Designing a nanobody against an RNI-like protein

A tryptophan on a target loop, with several nanobody side chains gathered around it, is the landmark of this site. The target is an RNI-like protein from Mortierellaceae, possibly a single domain of it, and the binder is a 115-residue nanobody. All structures and outcomes here come from calculation, with nothing measured in the laboratory.

Target sequence: MESVERNKHHIKHLEIKSCAFGQSSTSARCEIISSIIKNSTLVTLDLVNSLIGDNEAVVLSEALKTNSTLATLGLEYNSIGDNGAVALSEALKTNSTLTTLNLTETSIGRNGAQALFESLKTNSTLTNLNLWGISVGEKGAVALSEALKTNSTLTILDLWGGWMESYGAEVLSEALKTNSTLITLELGDNLIGPDGAVALSEALKTNSTLTTLGLESNSIGDSGAQALSDVLKTNSSLIALNLRENSIGPNGAQALSEALKTNSTLTA

Starting nanobody: QVQLQESGGGLVQAGGSLRLSCAASGSTVSLVNITWYRQAPGKQREWVATMFSNGGTDYASSVEGRFTLSRDNAKNTVYLQMNSLKPEDTAVYYCNLLRGQVSYWGQGTQVTVSS

The predicted pose of the binder on its target:
């Protein structure tokens, strides 16, 4: 095996870590990002904690519109805000090769989240979207719900800490009744409450494709636990349900225990 | 080692103003998103406002136009200026930050708005 051919395969994955790249000027970061994406066959680009703000995100997004090799883009722990998110959403409408986008703990707010979700109405290649720790809010929940009614490629969505509240859970639940491609949905710390848990339980009566549902820290309470327990008696697709830290007392715990006596698919 | 300390709560007449402080240690407020929540007795905790690391802000519709966030990087503190207070604003107010996939909370400060 020739070393040159082996070396070319190693160029497919690039991580740019932290301090030297992040200390360069905005224009230098933008030039490097554009050159990397336009002039490479990279499959994975990881720009974690690299002082990527809206200006860099706009440049990255323009390069993504014509890139046909990048499948995984990591942008965690950067200061991308709503303007950068809008730019990324525009790129997603035309890019057809990116499958994984990670925006964990960026500065994206409700307007940026809304734009990203609207891009899912037309994007058909993104399968994994991580928005851990960014705000979605009610408007973002509505946009997500509308996107999920038509999107058939997204399988993993992480919205931990997204502030959806019970209303957001209600509108999302309506989409889950018809979406048949989402497999993993993380909704930890979303202020869902008992009413939101009831709405999600209604969706689980008909949804048969979601296998992992994270509901940690949502103040679901005993009545929410009861609703989830009831649906677990008949739902046979959910494999993992995280209810940690939900103020479930003895009555809710008993309801869950009784449901598990008849449910044979939940393992976590 | 991340710690958050809220202060500035108290009793105020309807129409009055208060300024809450969220002082952080173990994390730099300009590198994280700082969020204010509130919880009234018998109610769910609700989102109030967020100061993003890039300096942007966002507000719940119930407080938009009345509440204003600001940040003092030298004091490592985020402030919530609450104007035109209503009895419905009565709650314990908490600040929160997310870092390294961990959620950190302060102890809370009581705001009571009398009619």
């Amino acid at each position: 095996m020739e070393s040159v051919e082996r070396n070319k395969h190693h160029i497919k994955h690039l991580e740019i870590k932290s301090c030297a790249f992040g200390q360069s000027s905005t224009s230098a970061r933008c030039e490097i990002i554009s050159s990397i994406i336009k002039n490479s066959t990279l499959v994975t680009l990881d720009l974690v904690n690299s002082l990527i703000g809206d200006n860099e995100a706009v440049v990255l997004s323009e390069a993504l519109k014509t890139n046909s090799t990048l499948a995984t883009l990591g942008l965690e722990y950067n200061s991308i805000g709503d303007n950068g998110a809008v730019a990324l959403s525009e790129a997603l409408k035309t890019n057809s090769t990116l499958t994984t986008l990670n925006l964990t703990e960026t500065s994206i707010g409700r307007n940026g989240a809304q734009a990203l979700f609207e891009s899912l109405k037309t994007n058909s290649t993104l399968t994994n979207l991580n928005l851990w720790g960014i705000s979605v809010g009610e408007k973002g929940a509505v946009a997500l719900s509308e996107a999920l009614k038509t999107n058939s490629t997204l399988t993993i969505l992480d919205l931990w800490g997204g502030w959806m509240e019970s209303y957001g859970a209600e509108v999302l639940s309506e989409a889950l009744k018809t979406n048949s491609t989402l497999i993993t949905l993380e909704l930890g710390d979303n202020l869902i409450g008992p009413d939101g848990a009831v709405a999600l339980s209604e969706a689980l009566k008909t949804n048969s494709t979601l296998t992992t549902l994270g509901l940690e820290s949502n103040s679901i309470g005993d009545s929410g636990a009861q609703a989830l327990s009831d649906v677990l008696k008949t739902n046979s697709s959910l494999i993992a349900l995280n209810l940690r830290e939900n103020s479930i007392g003895p009555n809710g715990a008993q309801a869950l225990s009784e449901a598990l006596k008849t449910n044979s698919t939940l393992t976590a | 080692q991340v710690q958050l300390q809220e202060s500035g709560g108290g009793l105020v007449q309807a129409g009055g103003s208060l300024r809450l402080s969220c002082a952080a240690s173990g994390s730099t407020v300009s590198l994280v998103n700082i969020t204010w929540y509130r919880q009234a007795p018998g109610k769910q905790r609700e989102w109030v406002a967020t100061m993003f690391s890039n300096g942007g802000t966002d507000y719940a519709s119930s407080v938009e136009g009345r509440f204003t966030l600001s940040r003092d990087n030298a004091k490592n503190t985020v402030y919530l200026q609450m104007n035109s207070l209503k009895p419905e604003d009565t709650a314990v107010y908490y600040c929160n930050l997310l870092r390294g996939q961990v959620s950190y909370w302060g102890q809370g400060t009581q705001v009571t708005v009398s009619s």

Numbering runs sequentially along each chain, without an antibody scheme. The landmark is target Trp163, initially contacted by binder Thr35, Tyr37, Trp47 and Thr50. The binder's CDR2 loop lies along target Ser107 to Arg110, while CDR3 meets target Glu105 and Trp132. Every swap is in the binder, and each variant is compared with the template, the best design so far.

Problem: What does F52S, in CDR2, do to the starting design?

Solution: It is predicted to be very harmful. Binder Phe52 rests against target Ser107, Ile108 and Gly109, and with serine there the complex cannot be modelled reliably. The small side chain probably leaves this stretch uncovered. Phe52 stays.

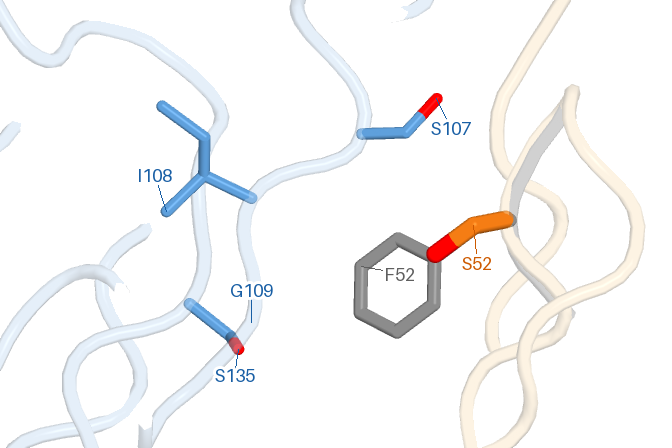
F52S laid onto the template's pose near target Ser107, Ile108 and Gly109, with the old side chain gray, the new one orange and target residues blue. In every panel, a dashed line is a polar contact in that particular model; only those that persist from model to model count as bonds in the text.

Problem: How does N33R, in CDR1, fare?

Solution: It ranks far better and becomes the template. Binder Asn33 hydrogen-bonds to the backbone of target Thr106, whereas arginine bonds to the backbone of target Gly133 and lies against Trp163. Its length and flat, charged tip plausibly suit both a backbone carbonyl and an aromatic ring. Elsewhere, binder Asp58 gains a hydrogen bond to target Ser135 and binder Glu64 a salt bridge to target Arg110, though some framework packing is lost.

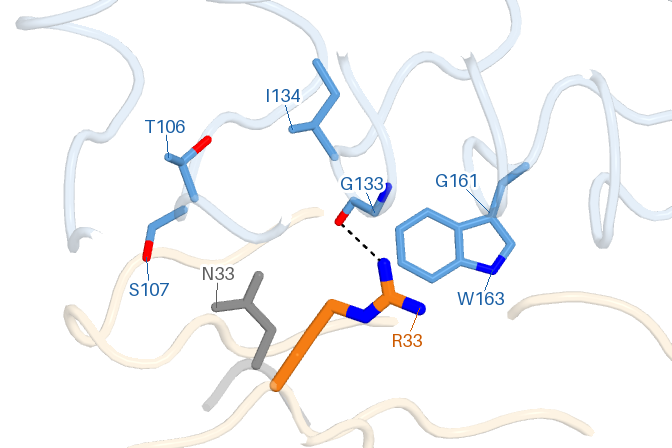
N33R with target Thr106, Gly133 and Trp163.

Problem: What follows from adding a hydroxyl in CDR2 with F52Y?

Solution: The calculation strongly disfavors it, and Phe52 remains. No dependable binding position emerges, although the aromatic ring is preserved. The surface around target Ser107 to Gly109 may lack room, or a hydrogen-bond partner, for the hydroxyl.

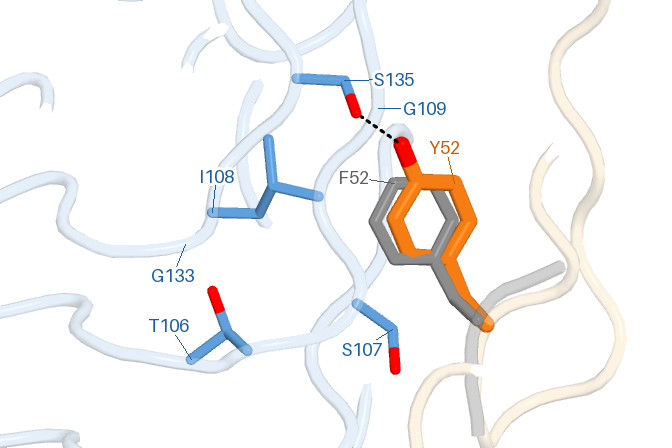
F52Y beside target Ser107, Ile108 and Gly109.

Problem: How does Y59T/L98W, spanning CDR2 and CDR3, compare?

Solution: It underperforms in silico and is dropped. Binder Thr59 keeps the backbone hydrogen bond to target Arg110. Binder Leu98 touches target Glu105 and Trp132, while tryptophan trades Glu105 for Trp160 and Asp189. Binder Gly100 and Gln101 lose their backbone bonds to target Glu105, suggesting that the larger ring displaces CDR3, though neither swap is tested alone.

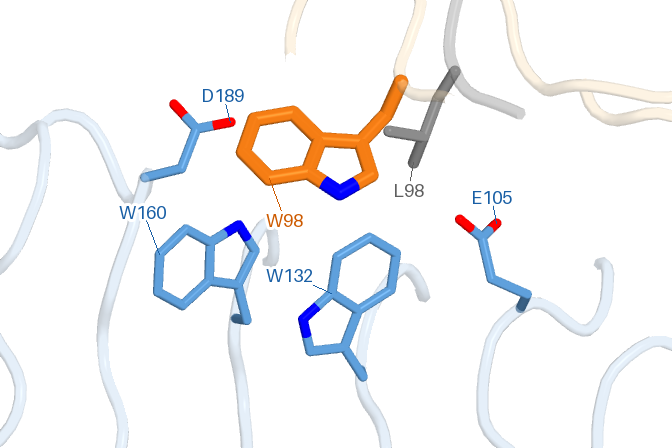
L98W among target Glu105, Trp132, Trp160 and Asp189.

Problem: What is the effect of Q101M, in CDR3?

Solution: This variant ranks much worse, so Gln101 stays. That glutamine hydrogen-bonds to target Tyr77, contacts Trp132 and bonds through its backbone to Glu105. Methionine is similar in size but lacks the amide, which may be why no trustworthy complex is found.

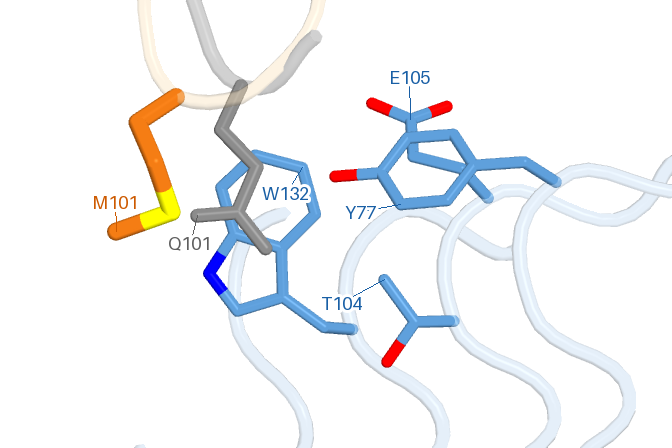
Q101M near target Tyr77, Glu105 and Trp132.

Problem: What happens with the neighboring CDR2 swaps F52L/S53T?

Solution: The pair is heavily disfavored by the calculation and is discarded. The placement of the nanobody becomes uncertain. Leucine removes the ring covering target Ser107 to Gly109, and threonine adds a methyl group where binder Ser53 hydrogen-bonds to target Ser107. Either could be responsible.

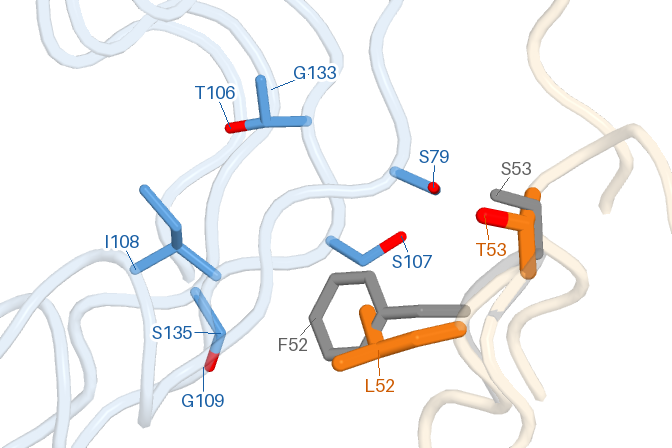
F52L/S53T laid onto the template's pose by target Ser107, Ile108 and Gly109.

Problem: How does CDR2 respond to S53Y/N54Y?

Solution: The change is predicted to be severely harmful, and the template stands. Binder Ser53 hydrogen-bonds to target Ser107 and binder Asn54 rests against it, but the variant has no reliable docked structure. Two bulky rings may crowd a spot that accommodates small polar groups.

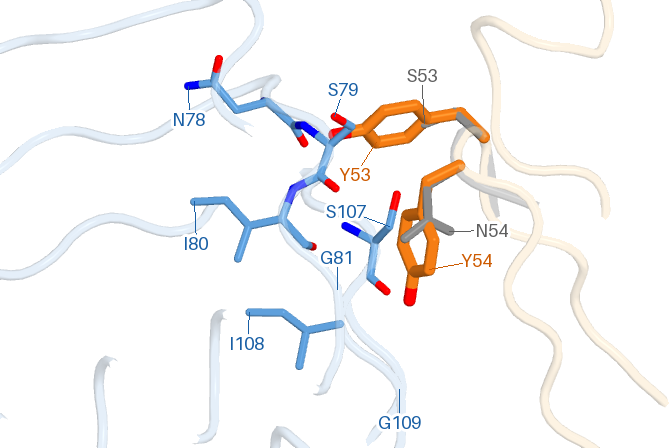
S53Y/N54Y laid onto the template's pose near target Ser79, Gly81 and Ser107.

Problem: What comes of D58E/Y59A, also in CDR2?

Solution: It outperforms the template in silico and replaces it. Binder Glu58 retains aspartate's salt bridge to target Arg110 and its hydrogen bonds to the Arg110 backbone and Ser135. The longer chain also reaches target Gly109, though it sits near the like charge of Asp82. Binder Ala59 keeps the backbone bond to target Arg110. Binder Arg33 and Asn54 gain hydrogen bonds to target Gly161 and Ser107, respectively, while binder Glu64 loses its salt bridge. A better-seated CDR2 is plausible, but the credit cannot be divided.

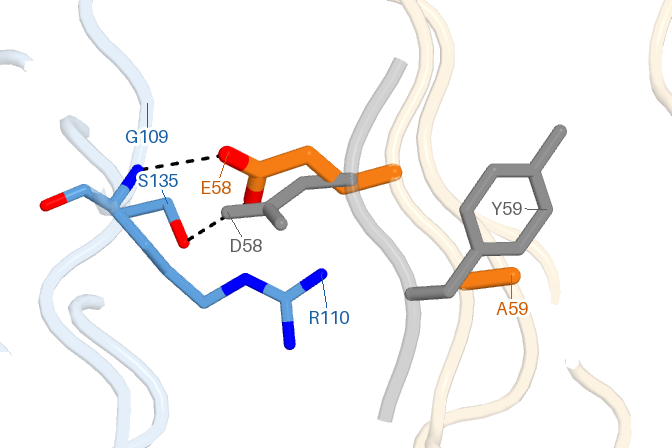
D58E/Y59A with target Gly109, Arg110 and Ser135.

Problem: Where does L98I/G100S, in CDR3, rank?

Solution: It ranks far worse and is set aside. Binder Leu98 now contacts target Trp132 and Trp160, but isoleucine reaches only Trp132. Binder Ser100 merely grazes target Tyr77 and Glu105, without glycine's backbone bond to Glu105. Together the swaps appear to loosen the loop's hold.

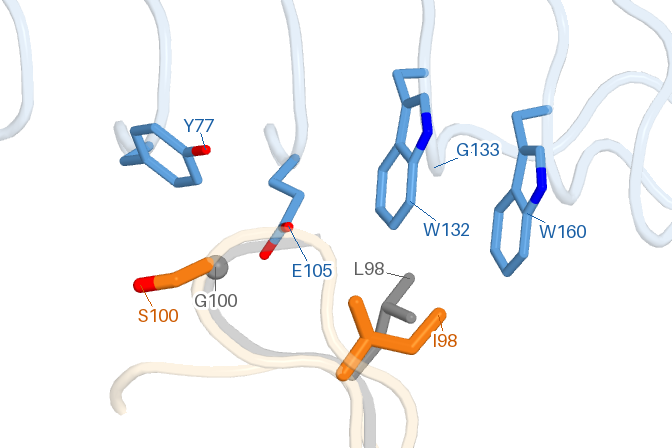
L98I/G100S near target Tyr77, Glu105, Trp132 and Trp160.

Problem: What does G100W do in the same loop?

Solution: It is predicted to be helpful and is carried forward. Binder Trp100 preserves the backbone bond to target Glu105 and lays its ring against target Asn49 and Tyr77. Covering surface that glycine cannot reach probably explains the gain, even though binder Tyr37 loses its packing against target Trp163.

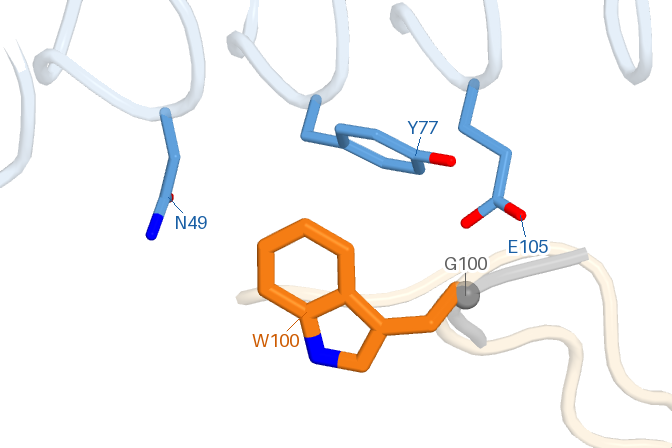
G100W with target Asn49, Tyr77 and Glu105.

Problem: How does N54H/A59T/L98Y/W100G, across CDR2 and CDR3, perform?

Solution: It underperforms badly in silico, leaving the template unchanged. No convincing complex forms in the model. The variant removes the ring covering target Asn49 and Tyr77, and enlarges the binder residues beside target Ser107 and Trp132. Losing Trp100 likely contributes, but glycine is compatible with a well-defined complex in earlier templates, so the other swaps probably matter too.

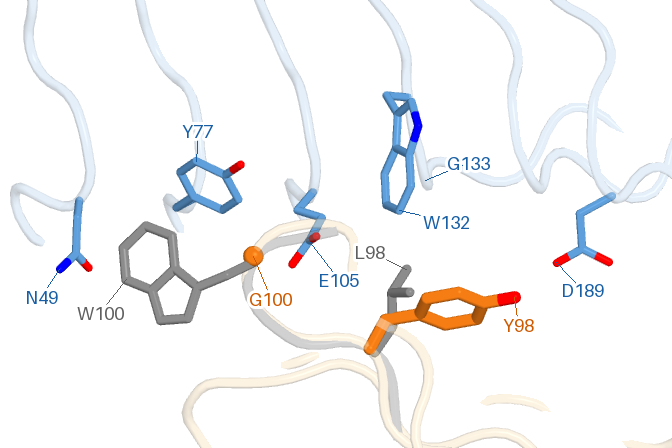
L98Y and W100G laid onto the template's pose near target Asn49, Tyr77, Glu105 and Trp132.

Problem: What about I34V, in CDR1?

Solution: It is predicted to be harmless but no real help, so Ile34 stays. Neither side chain makes lasting contact with the target. Binder Tyr37 regains packing against target Trp163, while binder Leu98 loses contact with target Glu105.

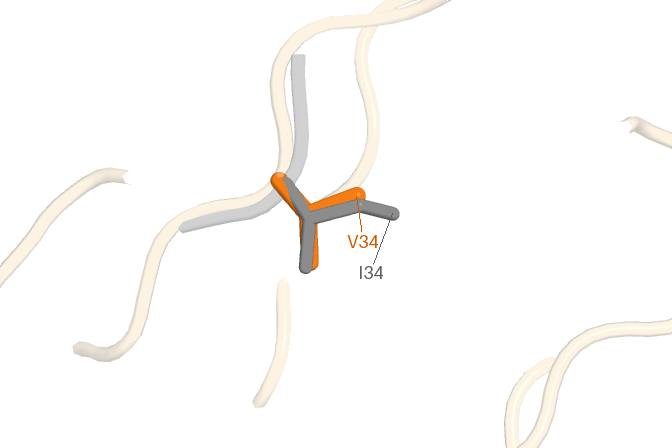
I34V, with no target residue close enough to draw.

Problem: How does L31N/T50V/A59L/R99E, touching all three CDRs, fare?

Solution: The calculation favors it, and all four swaps enter the template. Binder position 31 stays clear of the target, and positions 59 and 99 still only brush target Arg110 and Glu105, respectively. Binder Val50 contacts target Trp163 as threonine does, and binder Tyr37 packs against that ring again. Replacing a hydroxyl with a methyl may suit the tryptophan, but these nearly unchanged contacts do not identify a cause.

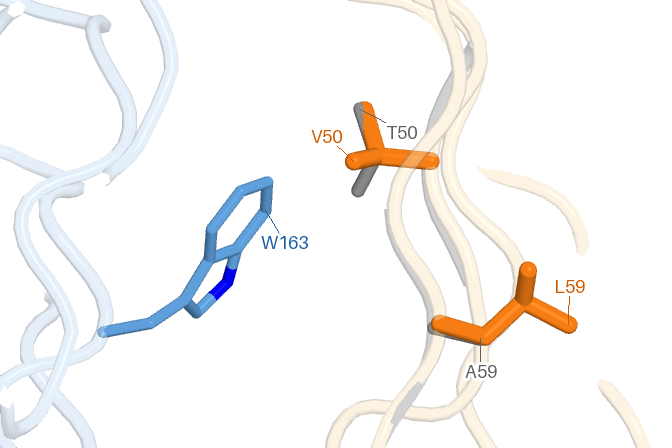
T50V and A59L, with target Trp163 drawn.

Problem: What is the result of F52L/E58Q/L59W/W100L, in CDR2 and CDR3?

Solution: It ranks much worse and is not kept. Binder Phe52 covers target Ser107, Ile108, Gly109 and Ser135, while leucine touches only Ser107. Neutral Gln58 in the binder still hydrogen-bonds to target Arg110 and Ser135 but gives up the salt bridge. Binder Leu100 keeps target Tyr77 and Glu105 yet misses Asn49, and binder Trp59 hardly reaches the target. Several losses coincide, so no single swap takes the blame.

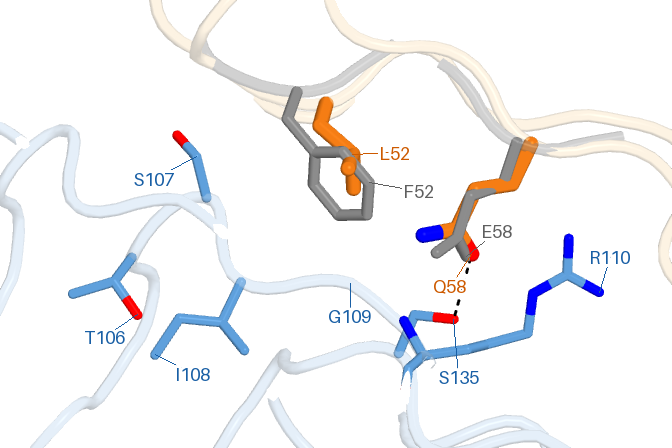
F52L and E58Q by target Ser107, Gly109, Arg110 and Ser135.

Problem: How does F52I, in CDR2, compare?

Solution: Isoleucine is strongly disfavored by the calculation, and Phe52 is retained. The new side chain touches only target Ser107, losing Ile108, Gly109 and Ser135, and binder Glu58 also loses contact with target Gly109. Hydrophobicity alone seems insufficient. Taken with the other swaps here, this suggests a need for a flat ring without a polar tip.

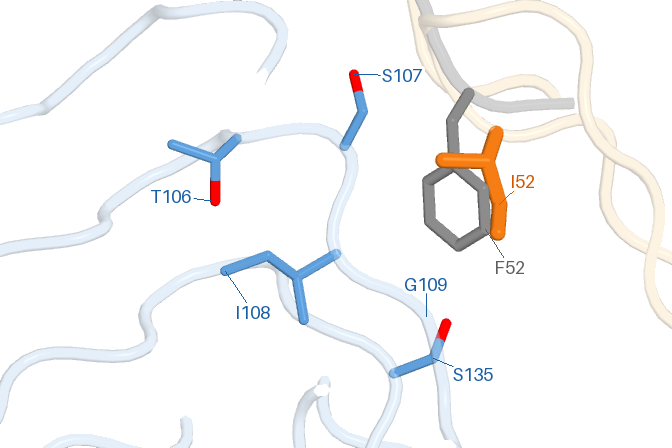
F52I beside target Ser107, Ile108, Gly109 and Ser135.

Problem: What does restoring the original CDR2 tyrosine with L59Y do?

Solution: The ranking is essentially unchanged, and Leu59 stays. Binder Tyr59 recovers a backbone hydrogen bond to target Arg110, which leucine only skims, and binder Gln101 gains packing against target Tyr77. The bond uses the binder's main chain, so the side chain at 59 appears to matter little.

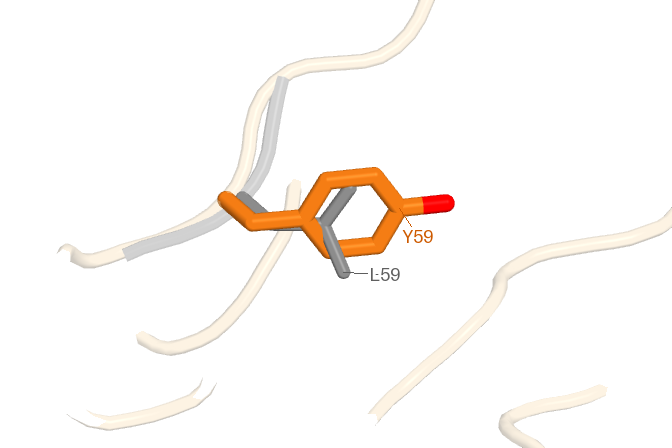
L59Y, with no target residue near enough to be shown.

The best design overall carries L31N/N33R/T50V/D58E/Y59L/R99E/G100W. It ranks far better than the starting nanobody, and its interface is predicted with confidence.

Final nanobody: QVQLQESGGGLVQAGGSLRLSCAASGSTVSNVRITWYRQAPGKQREWVAVMFSNGGTELASSVEGRFTLSRDNAKNTVYLQMNSLKPEDTAVYYCNLLEWQVSYWGQGTQVTVSS

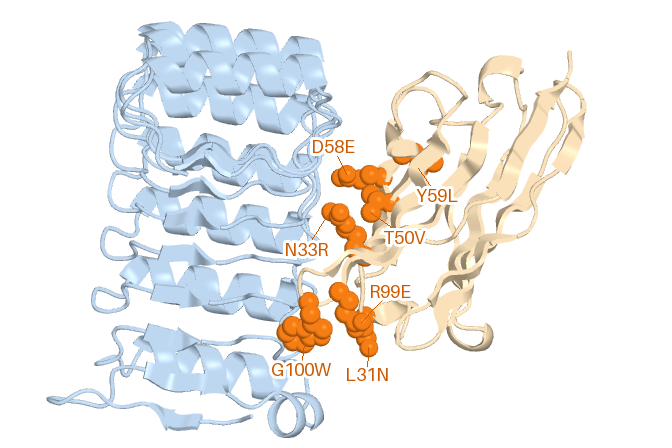
The whole final complex, with the target pale blue, the binder pale orange and side chains that differ from the start as orange spheres.

Around target Trp163, the predictions favor arginine at binder position 33, which also bonds to the backbones of target Gly133 and Gly161, alongside binder Thr35, Tyr37, Trp47 and Val50. Along target Ser107 to Arg110, they favor phenylalanine at 52, small polar residues at 53 and 54, and an acid at 58 facing Arg110. In CDR3 they favor leucine at 98 against target Trp132 and Trp160, tryptophan at 100 over target Asn49 and Tyr77, and glutamine at 101 bonded to target Tyr77. Binder positions 34 and 59 look more forgiving.

The calculations argue against every tested replacement of binder Phe52 and against methionine at 101. With less certainty, since those swaps come in combinations, they also discourage bulk at 53 and 54, rings or isoleucine at 98, a neutral residue at 58, and changes that break CDR3's backbone hydrogen bonds to target Glu105.